Scientist: Which surface does this nanobody cover on its target, the 10 kDa chaperonin from Dinophyceae?

The target sequence is: MQAFKKFLPLADRILVQKLKADKKSLGGILLPDSAKSEMNQATVFAVGMGRRNQKGDLLTMGTKVGDVVVIPRYGGTEIKLDGEEYQIYRDEDIVGIIREE

The starting nanobody is: QVQLVESGGGLVQAGGSLRLSCAASGLTSSYPALGWFRQAPGKEREFVAAIISGINPLYADSVKGRFTISRDNSKNTQYLQMNSLKPEDTAVYYCAALAPGSRNLFDGEYYWGQGTQVTVSS

A model of the two together, with the target as the first chain:
């Protein structure tokens, strides 16, 4: 099966992609990359198995694939997979999950 | 129970365009991603495009710039607009939904439609 390059987050890490700006810009001009880096919302593409506590118990992940999350302003590791930009955060560092009913 | 029904396939000349449709029933917010895969004769099924949470599109490198995935949430229908078609795009195209509870879009289980044939002649 030819699929994406696989990325498997370790511990409680999650792979996300920042949401694109709702419009490319006021007046149709594409926003610069710096404006995109100010987005604080992202969609979750993959989640790890979870981190373990000192007893070795596997802690439950707070996020799942498909969640829209609020990411912190700093931190995160940037990665490029198959020409796409992604970011890696720890589940515990995610500010919150935006749910729709 | 999710059901996915593809339509819009057919025969087209190289350089032409087609728009595939996937009517979905039984989808809920628990299905995190919808997409398209394709399978040419004698080859493995390969990823084409997906849209995550109805928001983030993702494309295979071989179709970037030529194909566009979109979704009409009001009609539970997703579309694949295929432009600048090449003979290499000839395949059965399958609508797909990532199973609930999957931890990884790149390595998860998908539910499939029956497929629609796309044939691109040179």
């Amino acid at each position: 099966m030819q699929a994406f390059k696989k990325f498997l987050p370790l511990a409680d890490r999650i792979l996300v992609q920042k949401l694109k700006a709702d419009k490319k810009s006021l007046g149709g001009i594409l926003l610069p990359d710096s404006a995109k880096s100010e987005m604080n919302q992202a969609t979750v593409f993959a989640v790890g198995m979870g981190r373990r506590n000192q007893k070795g118990d596997l802690l439950t992940m707070g996020t799942k694939v498909g969640d829209v999350v609020v990411i912190p302003r700093y931190g995160g590791t940037e990665i490029k997979l198959d020409g796409e930009e992604y970011q890696i955060y720890r589940d515990e560092d995610i500010v919150g999950i935006i749910r729709e009913e | 129970q999710v059901q996915l029904v593809e339509s819009g396939g057919g025969l087209v000349q190289a350089g032409g365009s087609l728009r595939l449709s996937c009517a979905a029933s039984g989808l809920t917010s628990s299905y995190p991603a919808l997409g398209w895969f394709r399978q040419a004769p004698g080859k493995e099924r390969e990823f084409v495009a997906a849209i995550i949470s109805g928001i983030n599109p993702l494309y295979a490198d071989s179709v970037k710039g030529r194909f566009t995935i979109s979704r009409d949430n009001s009609k539970n229908t997703q579309y694949l607009q295929m432009n600048s078609l090449k003979p290499e795009d000839t395949a059965v195209y399958y609508c797909a939904a990532l199973a609930p509870g999957s931890r990884n879009l790149f390595d998860g289980e998908y539910y499939w439609g029956q497929g629609t044939q796309v044939t691109v002649s040179s």

Colleague: It covers a largely hydrophobic patch of strands around target F45, together with the N-terminal loop carrying F4. Target Q17 and T43 offer hydrogen bonds, while K6 and E84 add charge. Numbering runs sequentially along each chain, without an antibody scheme. All structures and outcomes here are a model's predictions, plausible but never measured.

Scientist: What does F106L do in CDR3?

Colleague: It scores below the parent sequence, meaning the best design so far. Binder F106 nestles against target F4, L15, F45 and Y86, whereas the leucine variant cannot be placed reliably. This hydrophobic cluster probably needs the larger, flat ring.

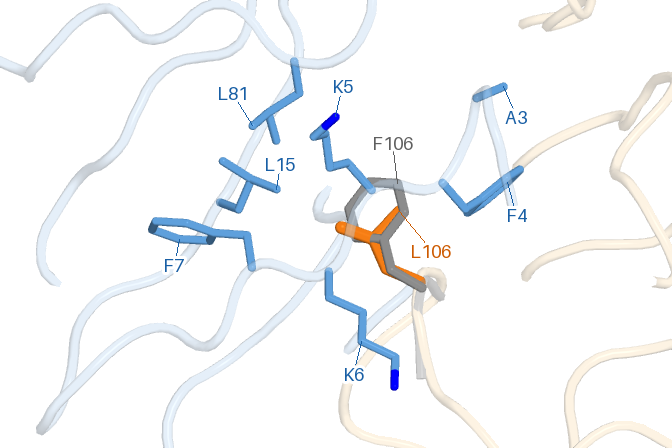
F106L is shown near target F4, L15 and L81, with the old side chain gray, the new one orange and target residues blue. Here and below, any dashes link polar atoms that lie close in one sampled model; a bond that most other predictions lack is treated as absent in the text.

Scientist: And L58D, in CDR2?

Colleague: The modelled interface deteriorates sharply. Binder L58 rests against target F4 and E84, and with aspartate no dependable pose emerges. A carboxylate would plausibly sacrifice nonpolar contact and repel E84.

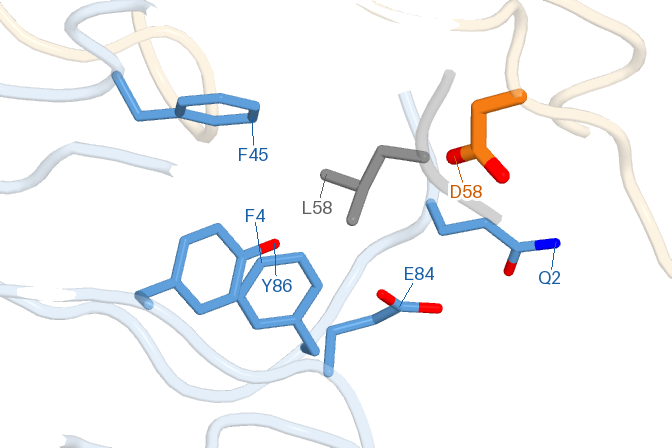
L58D is shown with target F4, F45 and E84.

Scientist: How does S102Y fare in CDR3?

Colleague: It ranks worse. Serine and tyrosine both merely graze target V65, and binder N56 gains a hydrogen bond to the backbone of target K18. These contacts don't explain the decline.

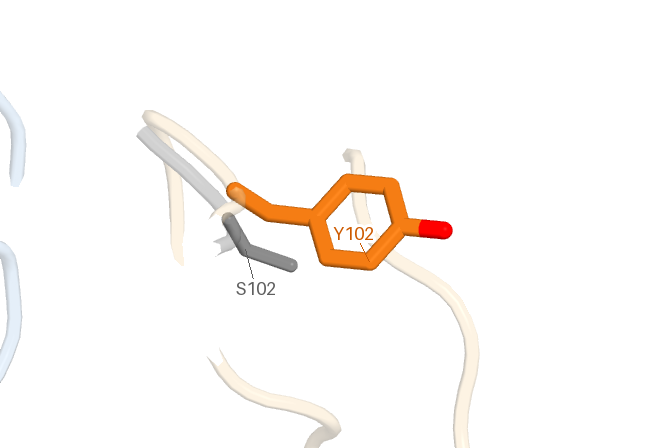
S102Y is shown with no target residue near enough to draw.

Scientist: What about P32R, in CDR1?

Colleague: That is a poorer predicted binder. The proline lies against target V65, while the arginine variant's position is uncertain. A compact, rigid ring may suit that nonpolar spot better than a long, charged chain.

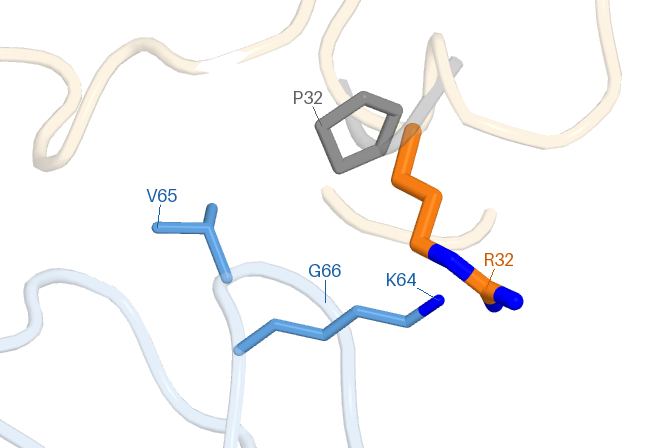
P32R is shown beside target K64, V65 and G66.

Scientist: Suppose CDR2 and CDR3 change together, with I52M+S53E+F106N+D107E?

Colleague: The variant underperforms badly in silico and has no trustworthy pose. In the parent sequence, I52 touches target T43 and F45, S53 hydrogen-bonds to the backbone of target G66, F106 occupies the hydrophobic cluster, and D107 forms a salt bridge with target K6. All are put at risk, so no single replacement takes the blame.

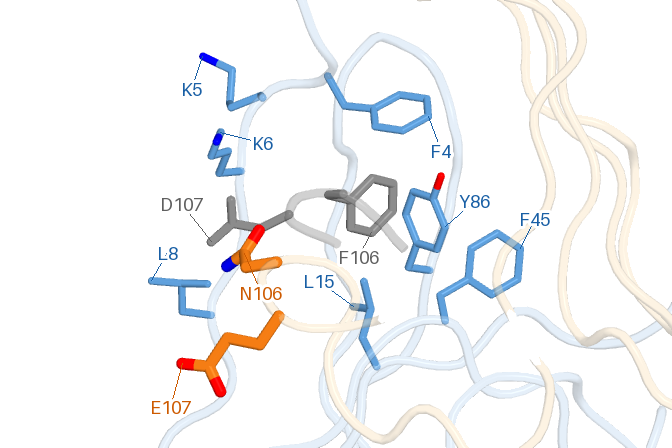
F106N+D107E is shown near target F4, K6 and Y86, with the variant laid onto the parent sequence's pose.

Scientist: And I52D+S53T+I55L+L58N, all within CDR2?

Colleague: It ranks far worse, with no clear placement. Binder I55 only brushes target L19 and V68, but binder I52 and L58 supply real packing. Making those two polar may be costly, though their effects aren't separated here.

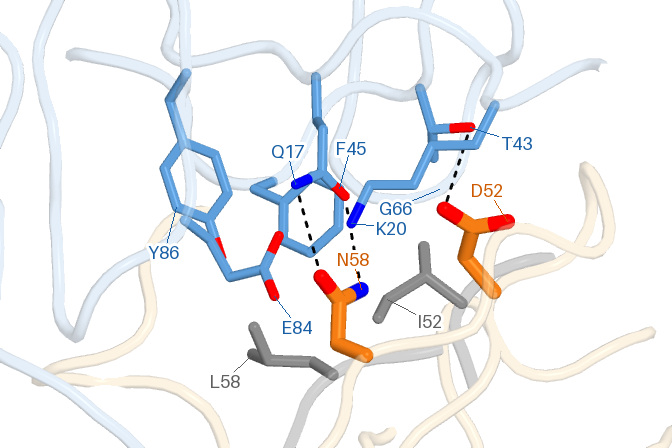
I52D+L58N is shown with target T43, F45 and E84.

Scientist: What does I52E do alone?

Colleague: It scores far below the parent sequence, and the model cannot settle on a pose. Isoleucine's contact with target T43 and F45 suggests a sheltered position, where glutamate would shed water without a compensating charge.

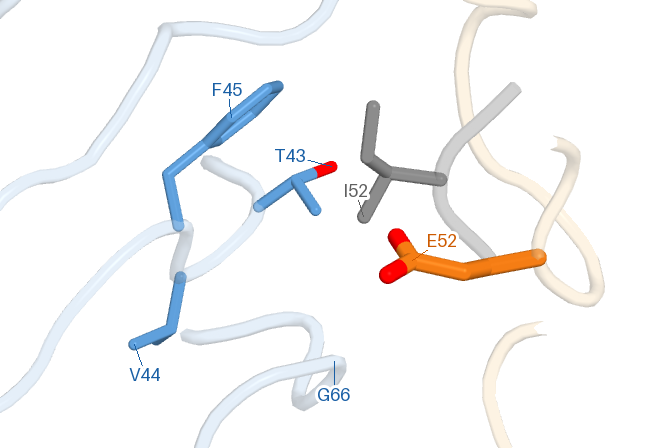
I52E is shown near target T43, V44 and F45.

Scientist: How about L58F?

Colleague: The ranking is essentially unchanged, so leucine stays. Phenylalanine keeps the contact with target E84 and trades target F4 for F45. Apparently a larger hydrophobic group fits without adding much.

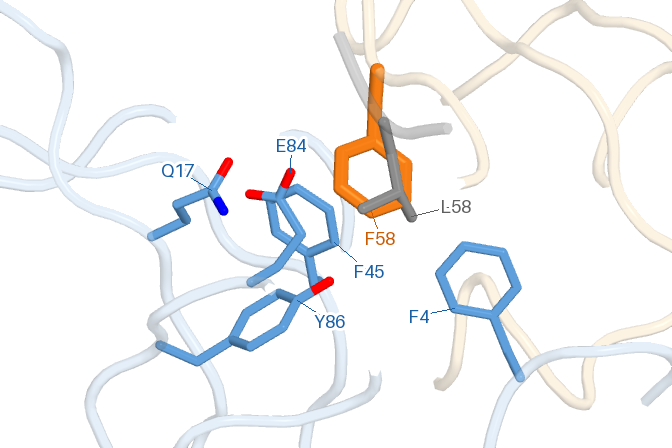
L58F is shown among target F4, F45, E84 and Y86.

Scientist: What happens with N56R, also in CDR2?

Colleague: It underperforms in silico. Asparagine hydrogen-bonds to target Q17 and T43 and touches F45. Arginine keeps the T43 bond and reaches target L19, but gives up Q17 and F45. Binder I52 and L58 also lose packing, and binder D61 comes near the similarly negative target E84. The long side chain may be unsettling its neighbours.

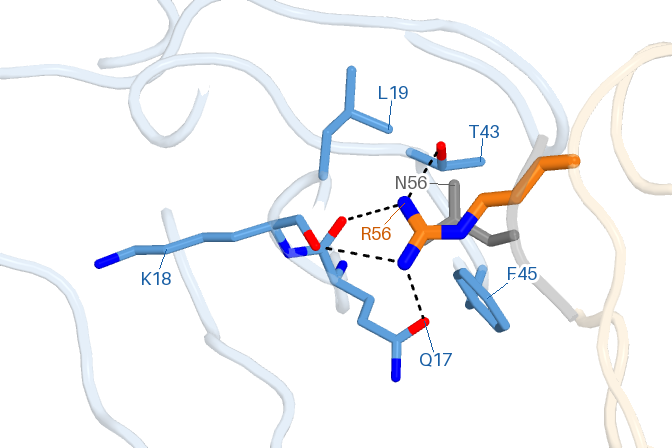
N56R is shown with target Q17, L19, T43 and F45.

Scientist: And L105F, in CDR3?

Colleague: The modelled interface improves, and this becomes the parent sequence. Like leucine, phenylalanine contacts target F4 and F45 and makes a backbone hydrogen bond with F45. Its ring probably fits those aromatic neighbours more fully. Elsewhere, binder F37, S53 and I55 gain packing against target F4, G66 and L19 respectively, while binder I52 leaves target T43 and binder L58 leaves target F4.

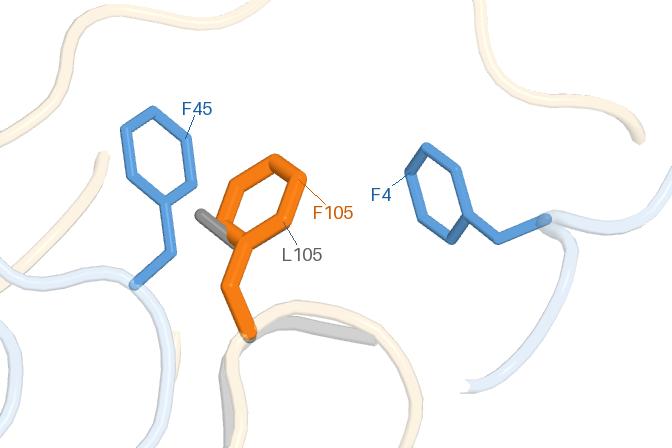
L105F is shown beside target F4 and F45.

Scientist: What comes of P32G+I55T+Y59E+F106Y, spanning all three CDRs?

Colleague: A much poorer predicted binder, without a reliable pose. The replacements alter binder P32 against target V65, I55 against target L19 and T43, and F106 in the hydrophobic cluster. They also put an acid where binder Y59 skims target E84. Any of these could contribute.

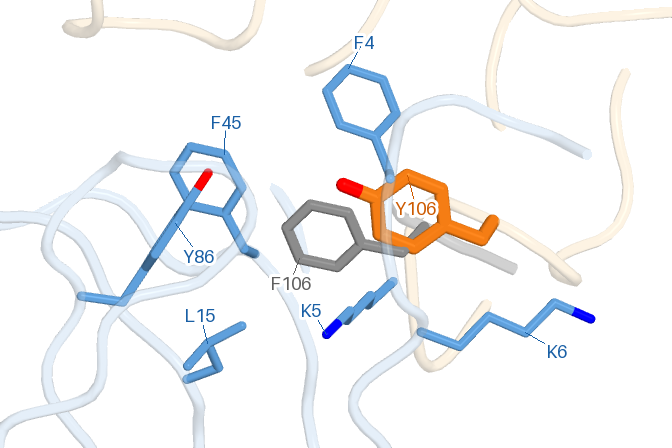
F106Y is shown with target F4, L15, F45 and Y86.

Scientist: What about G54P, in CDR2?

Colleague: It scores about level and isn't kept. Glycine has no steady contact, whereas proline meets target V68, and binder I52 regains target T43. However, binder S53 loses its hold on target G66, and binder I55 leaves target L19. The gains and losses may cancel.

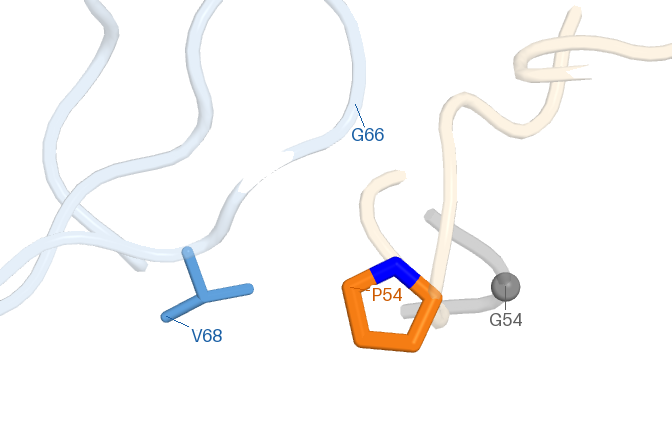
G54P is shown near target G66 and V68.

Scientist: And S53T+L58N+Y59D+F105P, across CDR2 and CDR3?

Colleague: The modelled interface deteriorates severely, leaving the placement unresolved. Proline lacks both the ring that binder F105 sets against target F4 and F45 and a backbone NH, which could compromise the pairing with F45. The CDR2 replacements also alter residues facing target G66 and E84, so the cause isn't isolated.

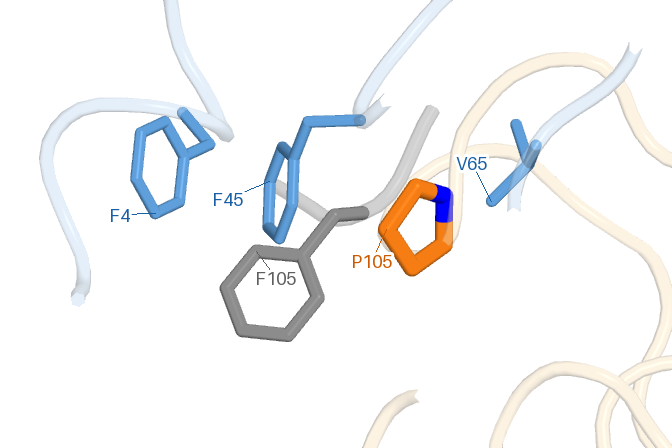
F105P is shown with target F4, F45 and V65.

Scientist: How does N56H compare?

Colleague: It outperforms the parent sequence in silico and is carried forward. Histidine preserves the hydrogen bonds to target Q17 and T43 and extends the packing from T43 to Q17, L19 and F45, although binder I55 loses T43. A compact polar ring seems to add surface while keeping the bonding geometry that arginine disrupts.

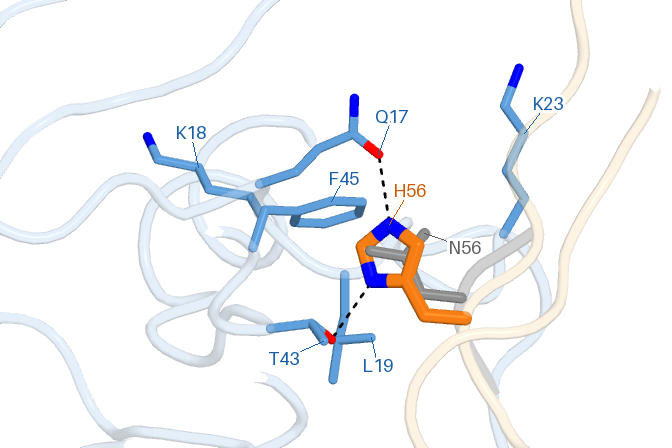
N56H is shown among target Q17, L19, T43 and F45.

Scientist: What does L58R do?

Colleague: It ranks worse. Arginine retains leucine's contact with target E84, adds target F45 and hydrogen-bonds to target Y86, but forms no salt bridge. Binder framework residue E44 also loses a hydrogen bond to the backbone of target Q2. Together with the aspartate and phenylalanine results, this suggests that position 58 prefers a nonpolar side chain.

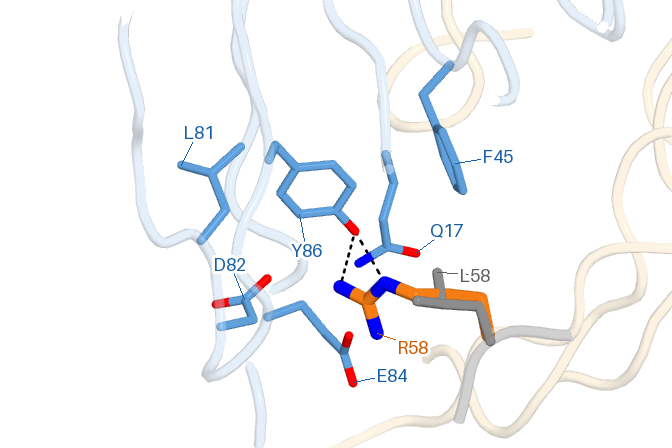
L58R is shown near target F45, E84 and Y86.

Scientist: And restoring leucine with F105L?

Colleague: That scores below the parent sequence, so phenylalanine remains. The contacts with target F4 and F45 persist, backbone bond included, while binder E44 loses its bond to target Q2. Again, the ring seems to fit the same partners better.

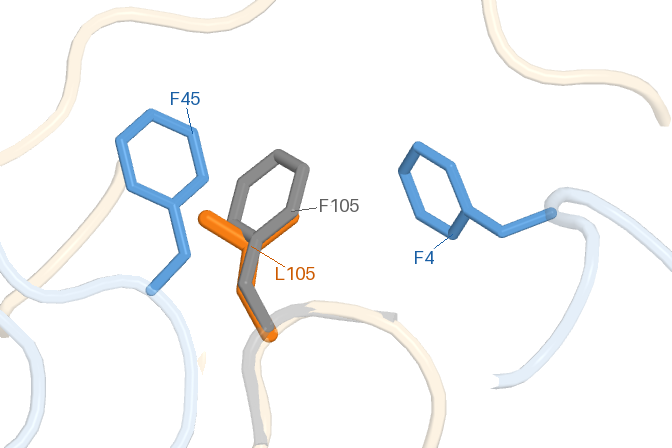
F105L is shown beside target F4 and F45.

Scientist: What about I52V+S53G+A99S+D107T, in CDR2 and CDR3?

Colleague: It is a better predicted binder and becomes the parent sequence. Binder V52 keeps the contacts with target T43 and F45, while G53 loses the hydrogen bond and only grazes target G66. Binder position 99 has no steady contact before or after. Binder T107 still touches target K6, without the salt bridge, and binder I55 gains packing against target V68. The contacts don't readily explain the improvement, and no replacement can be credited alone.

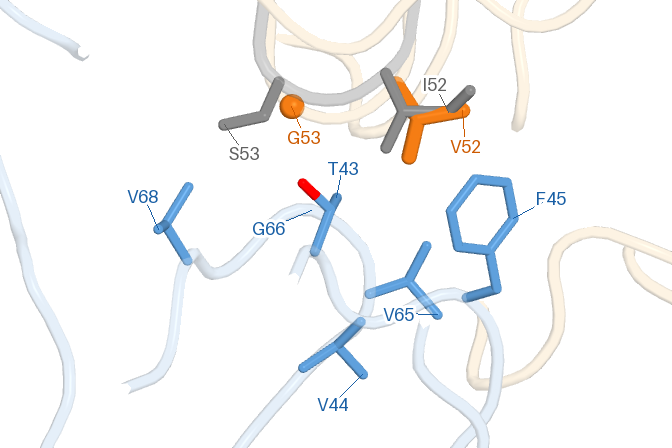
I52V+S53G is shown with target T43, F45, G66 and V68.

Scientist: Which design comes out best overall?

Colleague: The one carrying I52V+S53G+N56H+A99S+L105F+D107T. It ranks far better than the start, and its interface is predicted with confidence.

Its sequence is: QVQLVESGGGLVQAGGSLRLSCAASGLTSSYPALGWFRQAPGKEREFVAAIVGGIHPLYADSVKGRFTISRDNSKNTQYLQMNSLKPEDTAVYYCAALSPGSRNFFTGEYYWGQGTQVTVSS

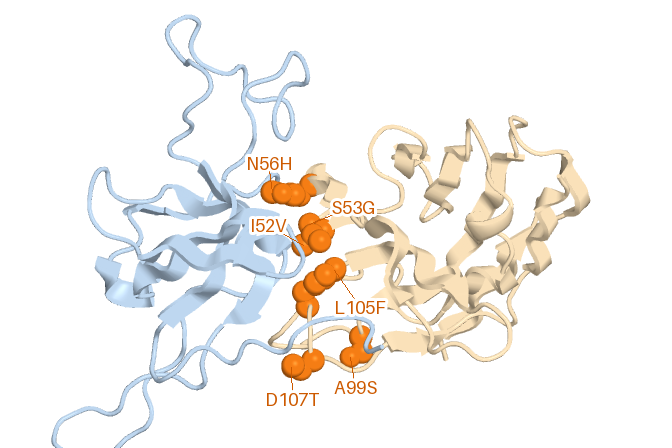
The whole final complex is shown with the target pale blue, the binder pale orange and side chains that differ from the start as orange spheres.

Scientist: So what does this target want from a binder?

Colleague: The predictions favor phenylalanines at binder 105 and 106, both against target F4 and F45, with 106 also reaching target L15, L81 and Y86. Binder R103, N104 and F105 secure CDR3 through hydrogen bonds to the target backbone at V47, F7 and F45. Binder framework residues F37 and F47 also cover target F4, and binder K64 pairs with target E84.

In CDR2, they favor a branched hydrophobic residue at 52, histidine at 56 to bond with target Q17 and T43, and leucine or phenylalanine at 58. In CDR1, they prefer proline to arginine at 32. The salt bridge to target K6 appears dispensable, at least alongside the accompanying replacements. They argue against acids at binder 52 or 58, arginine at 56 or 58, tyrosine at 102, and shrinking either ring at 105 and 106.